Side-chain choices in a minibinder for RNA polymerase subunit sigma-70

The target was RNA polymerase subunit sigma-70 from Bacteroidota, possibly a single domain of it: MKITEQKFLALINQHKGILYKVSRIYFDKLEDQQDLFQEIILQLWKSVDSFKGDSEFSSWMYRVALNTAIVFFKKQKRKPDKYASIKMEPISPSPYDNEKDLQLVHFYNAVKELNKIEKALILQYIEGFSGKEIAENLGLSEVNVRVRTNRTKNKLQQIIKNQGYEF

The starting design was a 73-residue minibinder: LSESDPGVSAAFRAAVRAMLAELLAPKSPVRILLSVFGDKYRRVNGVSGDVTSEELATYLKRVIFDPEFDLLR

Predicted complex (target, then binder):
Amino acid sequence: MKITEQKFLALINQHKGILYKVSRIYFDKLEDQQDLFQEIILQLWKSVDSFKGDSEFSSWMYRVALNTAIVFFKKQKRKPDKYASIKMEPISPSPYDNEKDLQLVHFYNAVKELNKIEKALILQYIEGFSGKEIAENLGLSEVNVRVRTNRTKNKLQQIIKNQGYEF
Amino acid sequence: LSESDPGVSAAFRAAVRAMLAELLAPKSPVRILLSVFGDKYRRVNGVSGDVTSEELATYLKRVIFDPEFDLLR
Repeated sequence: MKITEQKFLALINQHKGILYKVSRIYFDKLEDQQDLFQEIILQLWKSVDSFKGDSEFSSWMYRVALNTAIVFFKKQKRKPDKYASIKMEPISPSPYDNEKDLQLVHFYNAVKELNKIEKALILQYIEGFSGKEIAENLGLSEVNVRVRTNRTKNKLQQIIKNQGYEF
Repeated sequence: LSESDPGVSAAFRAAVRAMLAELLAPKSPVRILLSVFGDKYRRVNGVSGDVTSEELATYLKRVIFDPEFDLLR
């Protein structure tokens, strides 16, 4: 392919929020976030020649980022498993938070408790990816995506309820 | 990892390092969650500006908690 480093970096920089989102959601430790971020950039660079322009660049980036995160998370030997590290204390009220900010903190903490596939499903679901797109991105059937996404929605509802909060 | 990888320039590495510095900046959980939504969300929902906490919380209440709502339908 013929994209230059400078053009690639400009496109990445324009859409870097995607990389920040994925890196931060999958890991609490800054070292792991840094490692994942760099791995995503490498995978994007290695695969940019296969981008055909039949979708938005940001959609392609997101797909690569999520797949990289899933593979990277699986390879983390020092991180045991599905127990997402809760970096923060359980949510505590702040005198400066409004009710909507509090709702978002509860949601954020609940997402952090999900396993790696559940995170990928729910992030794509709330961002508006179709069932077909999610299935393609994760290598699952569309039926499996629907079943697992509904299960994940119910799990999130329960986690938030267990925090003592009604969303 | 990136140092041993395929022939990227020093300028490339420096650009990645600058983005990493931005990643490492402290952010509240609300700020992190607001950064989750990108161009696809905005396009699908007809949003032209920054997403506010109110807009996002209202949206999440609908798509996660409303039993009548299903984005995959």

The site had two main parts. Binder helix 1 lay against the target's N-terminal helices, around Leu9, Tyr20, Phe37 and Trp45. Binder helices 2 and 3 and the tail covered a second surface that included target Leu104, Phe107, Tyr108, Tyr125 and Ile126. Every structure and binding effect described here was computed, not measured. Each mutation was made in the working design, the best one up to that point.

The first design, p.Val63Gln, came out level with the start in the prediction. In binder helix 3, Val63 had packed against target Tyr125 and hydrogen-bonded to it through the backbone, and glutamine did both. A backbone bond needs no particular side chain, which may explain the tolerance. The mutation was not kept.

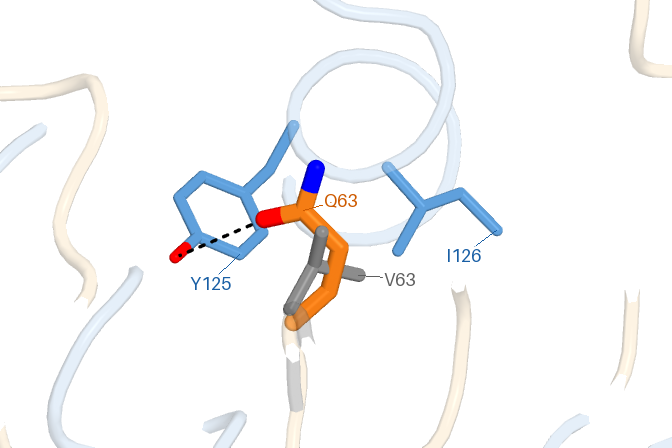
The p.Val63Gln site, with the old side chain in gray, the new one in orange, and target Tyr125 and Ile126 in blue. Here and below, any dashes link polar atoms that lie close in one sampled model; the text counts only contacts that most of the models share.

With p.Leu60Lys, the modelled interaction got weaker. Leu60, also in binder helix 3, had sat among target Phe107, Ile126 and Phe167. Lysine kept Phe107 and reached target Leu104 but lost the other two. The likely cost was placing a charge in a hydrophobic cluster, where it would be poorly solvated. A new salt bridge between binder Arg43 and target Glu56 did not make up the difference, and leucine stayed.

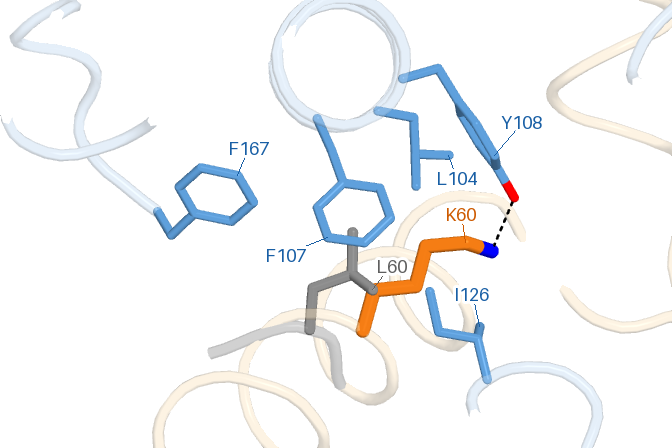
The p.Leu60Lys mutation among target Leu104, Phe107, Tyr108, Ile126 and Phe167.

The calculation neither favored nor disfavored p.Val63Leu. Leucine preserved both interactions with target Tyr125 and also touched target Ile126, but binder Ile64 lost its own contact with that residue. One neighbor seemed simply to have taken over from the other, and valine was retained.

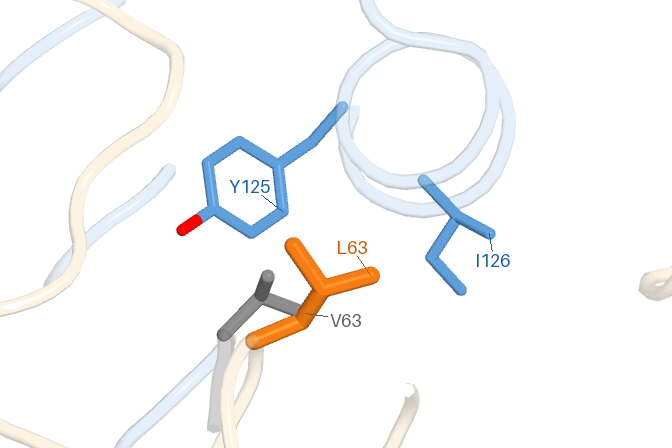
The p.Val63Leu mutation beside target Tyr125 and Ile126.

Introducing p.Glu54Leu in helix 3 made no real difference to the prediction. Both side chains rested against target Lys100. Glutamate had formed no salt bridge with that lysine, so its charge was probably contributing little. The working design stood.

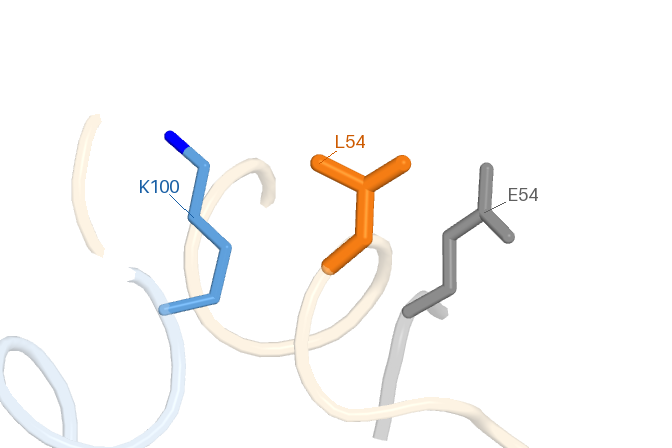
The p.Glu54Leu mutation next to target Lys100.

The design carrying p.Gly7Asp also finished even in the calculation and was set aside. Glycine, in the binder's N-terminal loop, had only grazed target Glu5, and aspartate did no more. The added charge apparently lay too far out to matter.

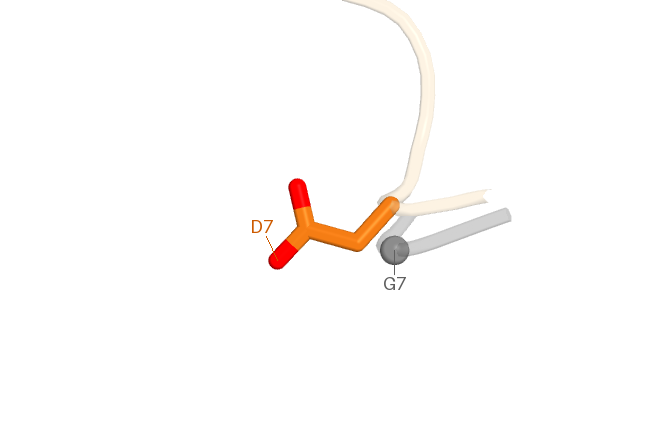
The p.Gly7Asp site, with no target residue near enough to be drawn.

After p.Leu71Lys, the modelled interaction was about as strong as before. In the binder's tail, lysine still packed against target Tyr125 and added target Gly128, but the backbone hydrogen bond to Tyr125 disappeared. Binder Asp70 and Leu72 also let go of target Arg146, while helix 1 gained some packing. These shifts may have offset one another, and the mutation was dropped.

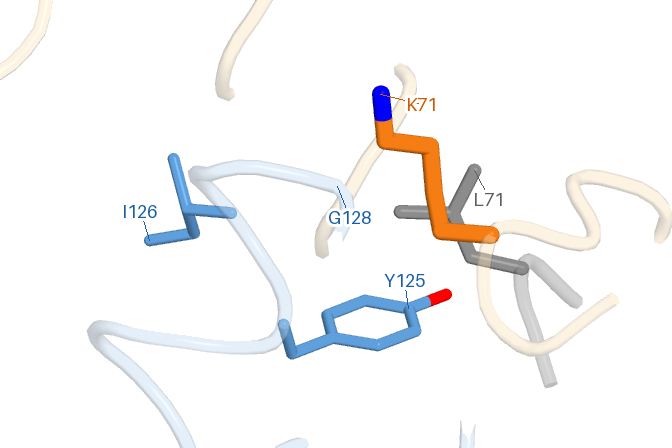
The p.Leu71Lys mutation with target Tyr125, Ile126 and Gly128.

At the binder's N-terminus, p.Leu1Ile left the prediction essentially unchanged. Isoleucine retained leucine's contact with target Leu42 and added packing and a backbone hydrogen bond to target Gln38. Extra contacts at a chain end, which is often mobile, may be worth little. The starting sequence remained the working design.

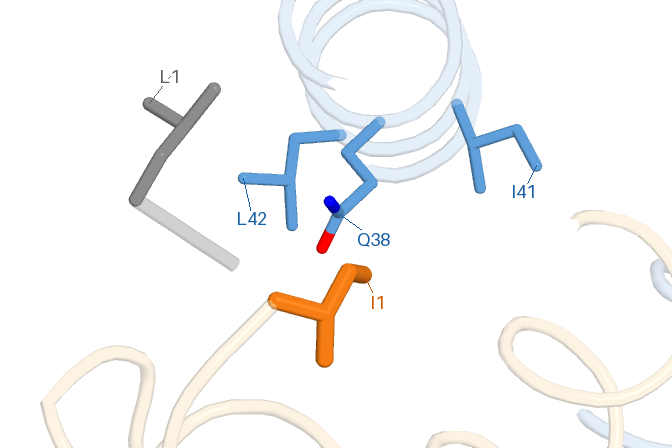
The p.Leu1Ile mutation near target Gln38, Ile41 and Leu42, with the old binder superimposed on the new pose.

With p.Leu24Tyr, the modelled interface improved. Leu24, at the end of binder helix 1, had touched only target Leu30 and Gln34. Tyrosine kept both, extended to target Tyr20, Gln33 and Phe37, and hydrogen-bonded to target Ser23. Its ring plausibly filled space that leucine could not reach, while its hydroxyl suited the partly polar surroundings.

The neighbors adjusted too: binder Met19 and Glu22 lost their hydrogen bonds to target Tyr20, while binder Val16 and Leu23 picked up target Ile41 and Lys16, respectively. This became the working design.

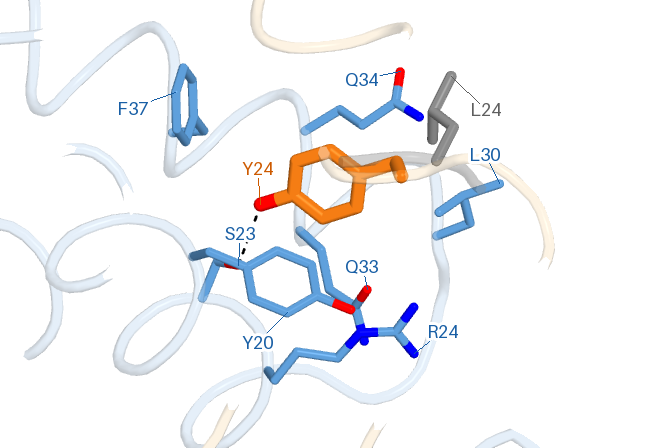
The p.Leu24Tyr mutation among target Tyr20, Ser23, Arg24, Leu30, Gln33, Gln34 and Phe37.

Made on that background, p.Leu33Val came out ahead in the prediction. Valine, in binder helix 2, touched the same target residues as leucine had, Leu104, Val105 and Tyr108, so its own contacts did not explain the result. Nearby, however, binder Ile32 regained target Tyr108, and binder Phe37 settled against target Val111 and Ile126. The shorter side chain may have let the helix seat more snugly on this hydrophobic surface. Val33 was carried forward with Tyr24.

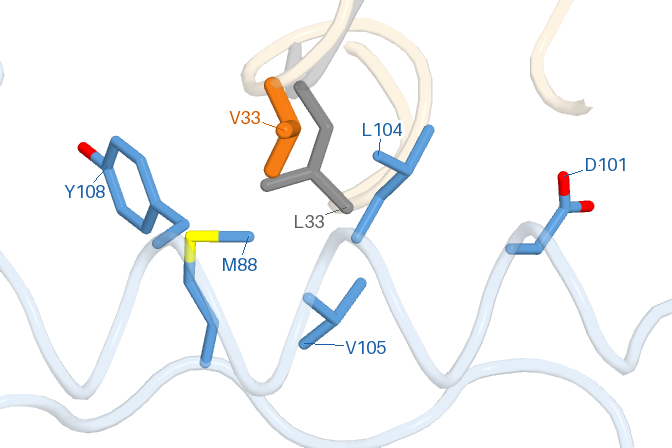
The p.Leu33Val mutation with target Met88, Asp101, Leu104, Val105 and Tyr108.

The next design, p.Phe12Leu, tied with the working design in the calculation. In binder helix 1, phenylalanine had spanned target Glu5, Phe8, Leu9, Ile41 and Trp45. Leucine held only Leu9 and Trp45, and binder Ser9 lost its backbone hydrogen bond to Glu5. The contacts did not explain why this cost so little, though the remaining hydrophobic packing may have sufficed. Phe12 stayed.

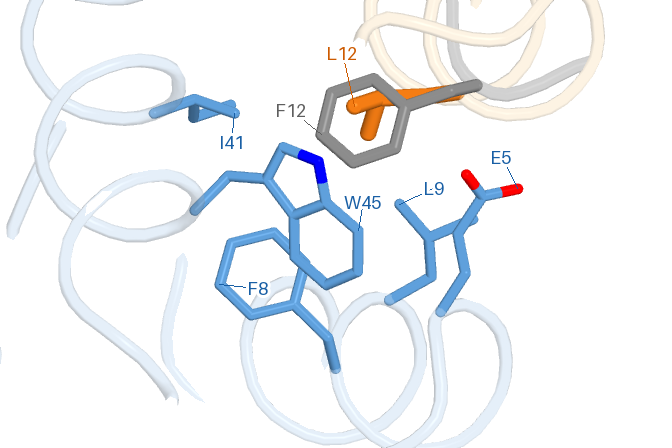
The p.Phe12Leu mutation among target Glu5, Phe8, Leu9, Ile41 and Trp45.

The modelled interface neither improved nor deteriorated with p.Ile32Leu in helix 2. Both isomers lay against target Arg24 and Tyr108, with minor gains and losses around them. The position of the side-chain branch seemed unimportant here, and isoleucine was kept.

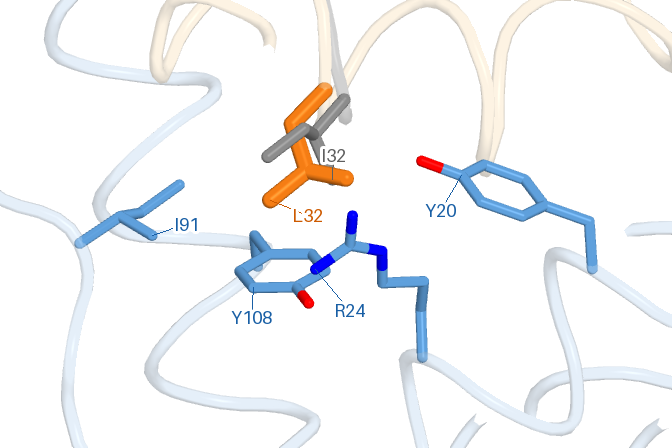
The p.Ile32Leu mutation beside target Tyr20, Arg24, Ile91 and Tyr108.

For p.Ser53Gly, predicted binding held steady. Serine, in binder helix 3, had packed against target Lys100 and hydrogen-bonded to target Asp101, whereas glycine merely brushed target Leu104. A hydrogen bond that competes with water often yields little net benefit, which may have been the case here. Glycine was not adopted.

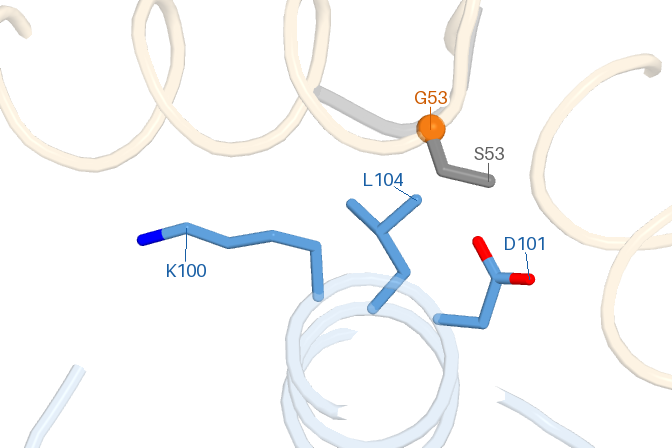
The p.Ser53Gly mutation near target Lys100, Asp101 and Leu104.

In helix 1, p.Glu22Ile came out neither ahead nor behind in the prediction. Glutamate had formed a salt bridge with target Lys16, while isoleucine found no lasting partner on the target. That ion pair therefore appeared dispensable, but removing it brought no advantage, and Glu22 remained.

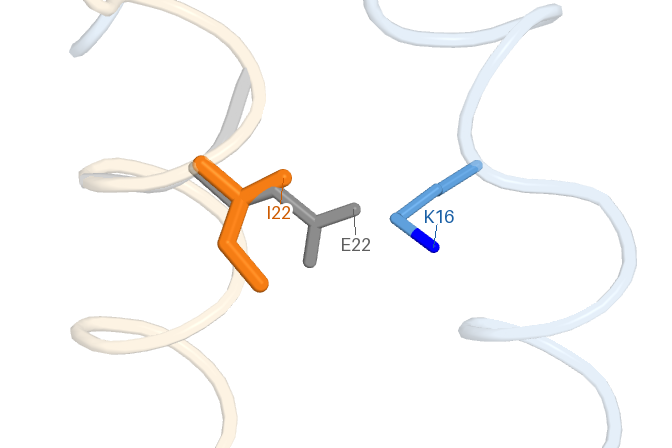
The p.Glu22Ile mutation opposite target Lys16.

The calculation was indifferent to p.Val44Leu. Neither side chain at this helix 2 position touched the target consistently, and no other contacts shifted, so the flat result was unsurprising. The working design kept valine.

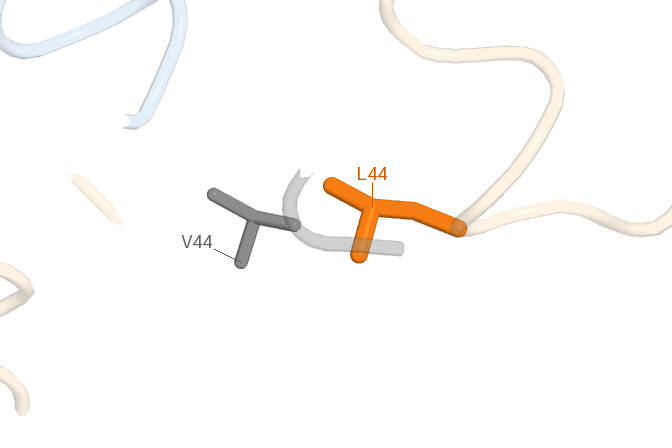
The p.Val44Leu site, with the old binder overlaid on the new pose and no target residue close enough to show.

With p.Lys40Gly, the modelled interaction got stronger. Lysine, in binder helix 2, had leaned on target Glu127 without forming a salt bridge, and glycine only skimmed target Ile126 and Glu127. Binder Lys27 and Ile64 also lost their packing against target Tyr20 and Ile126, respectively, so the contacts offered no direct explanation. One possibility is that the long lysine had been awkward to accommodate. Gly40 joined the working design.

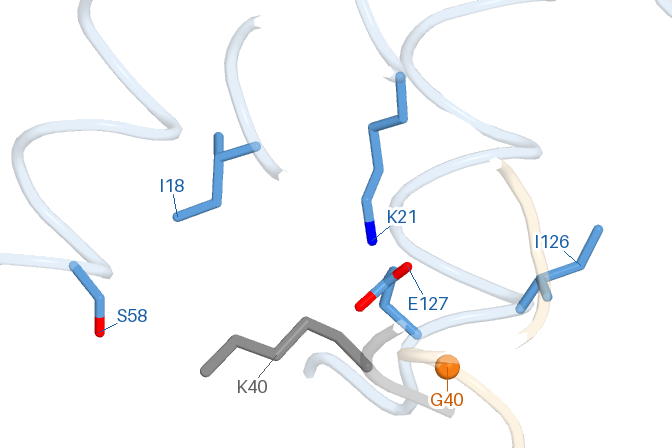
The p.Lys40Gly mutation with target Ile18, Lys21, Ser58, Ile126 and Glu127.

In helix 3, p.Lys61Arg produced no appreciable change in the prediction. Like lysine, arginine packed against target Phe167 and hydrogen-bonded to its backbone. Either long, positively charged side chain seemed able to do the job, and lysine was retained.

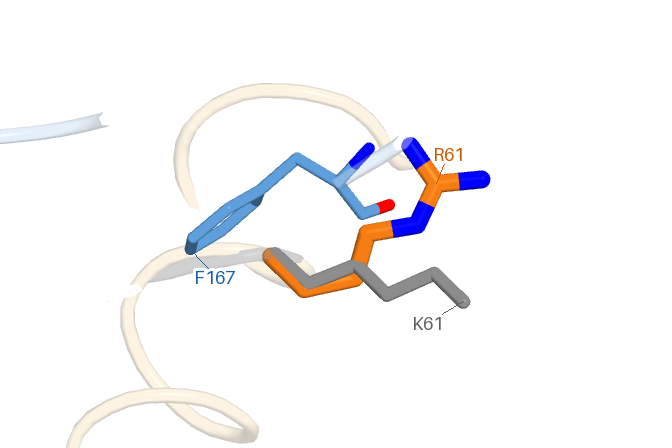
The p.Lys61Arg mutation against target Phe167.

The best design overall carried p.Leu24Tyr/p.Leu33Val/p.Lys40Gly and came out far ahead of the start in the prediction, with a confidently modelled interface. Its sequence was: LSESDPGVSAAFRAAVRAMLAELYAPKSPVRIVLSVFGDGYRRVNGVSGDVTSEELATYLKRVIFDPEFDLLR

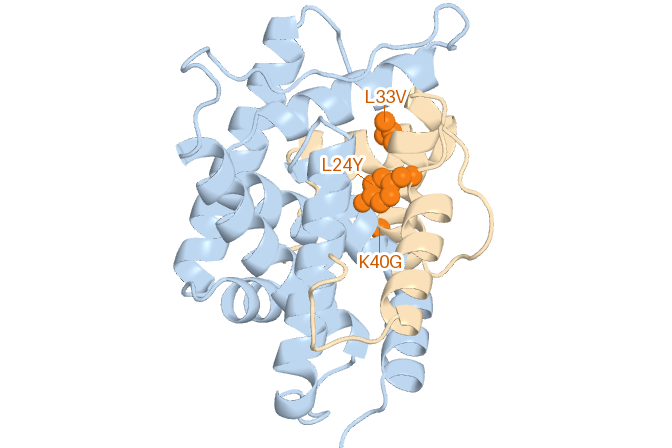
The whole final complex, with the target in pale blue, the binder in pale orange, and the side chains that differ from the start as orange spheres.

Taken together, the predictions favored a binder that covered both target surfaces with well-fitted, mostly hydrophobic side chains. On the N-terminal surface, binder Phe12, Met19, Leu20, Leu23 and Tyr24 supplied much of the packing. Position 24 did better with tyrosine, which combined a broad ring with a hydrogen bond to target Ser23, while position 12 accepted either phenylalanine or leucine.

On the second surface, the calculation preferred compact valine to leucine at binder position 33, glycine to lysine at 40, and leucine to lysine at 60. Binder Phe37, Ile64 and Phe65 extended the hydrophobic contact, and binder Asp70 paired with target Arg146, although none of these four was varied.

The substitution to avoid was lysine at binder position 60, probably because it brought a charge to the patch formed by target Phe107, Ile126 and Phe167. The mutations tried at binder positions 1, 7, 22, 32, 44, 53, 54, 61, 63 and 71 mattered little, even when they added contacts or removed polar bonds. What the predictions appeared to favor was a side chain of suitable size and polarity at a few key positions.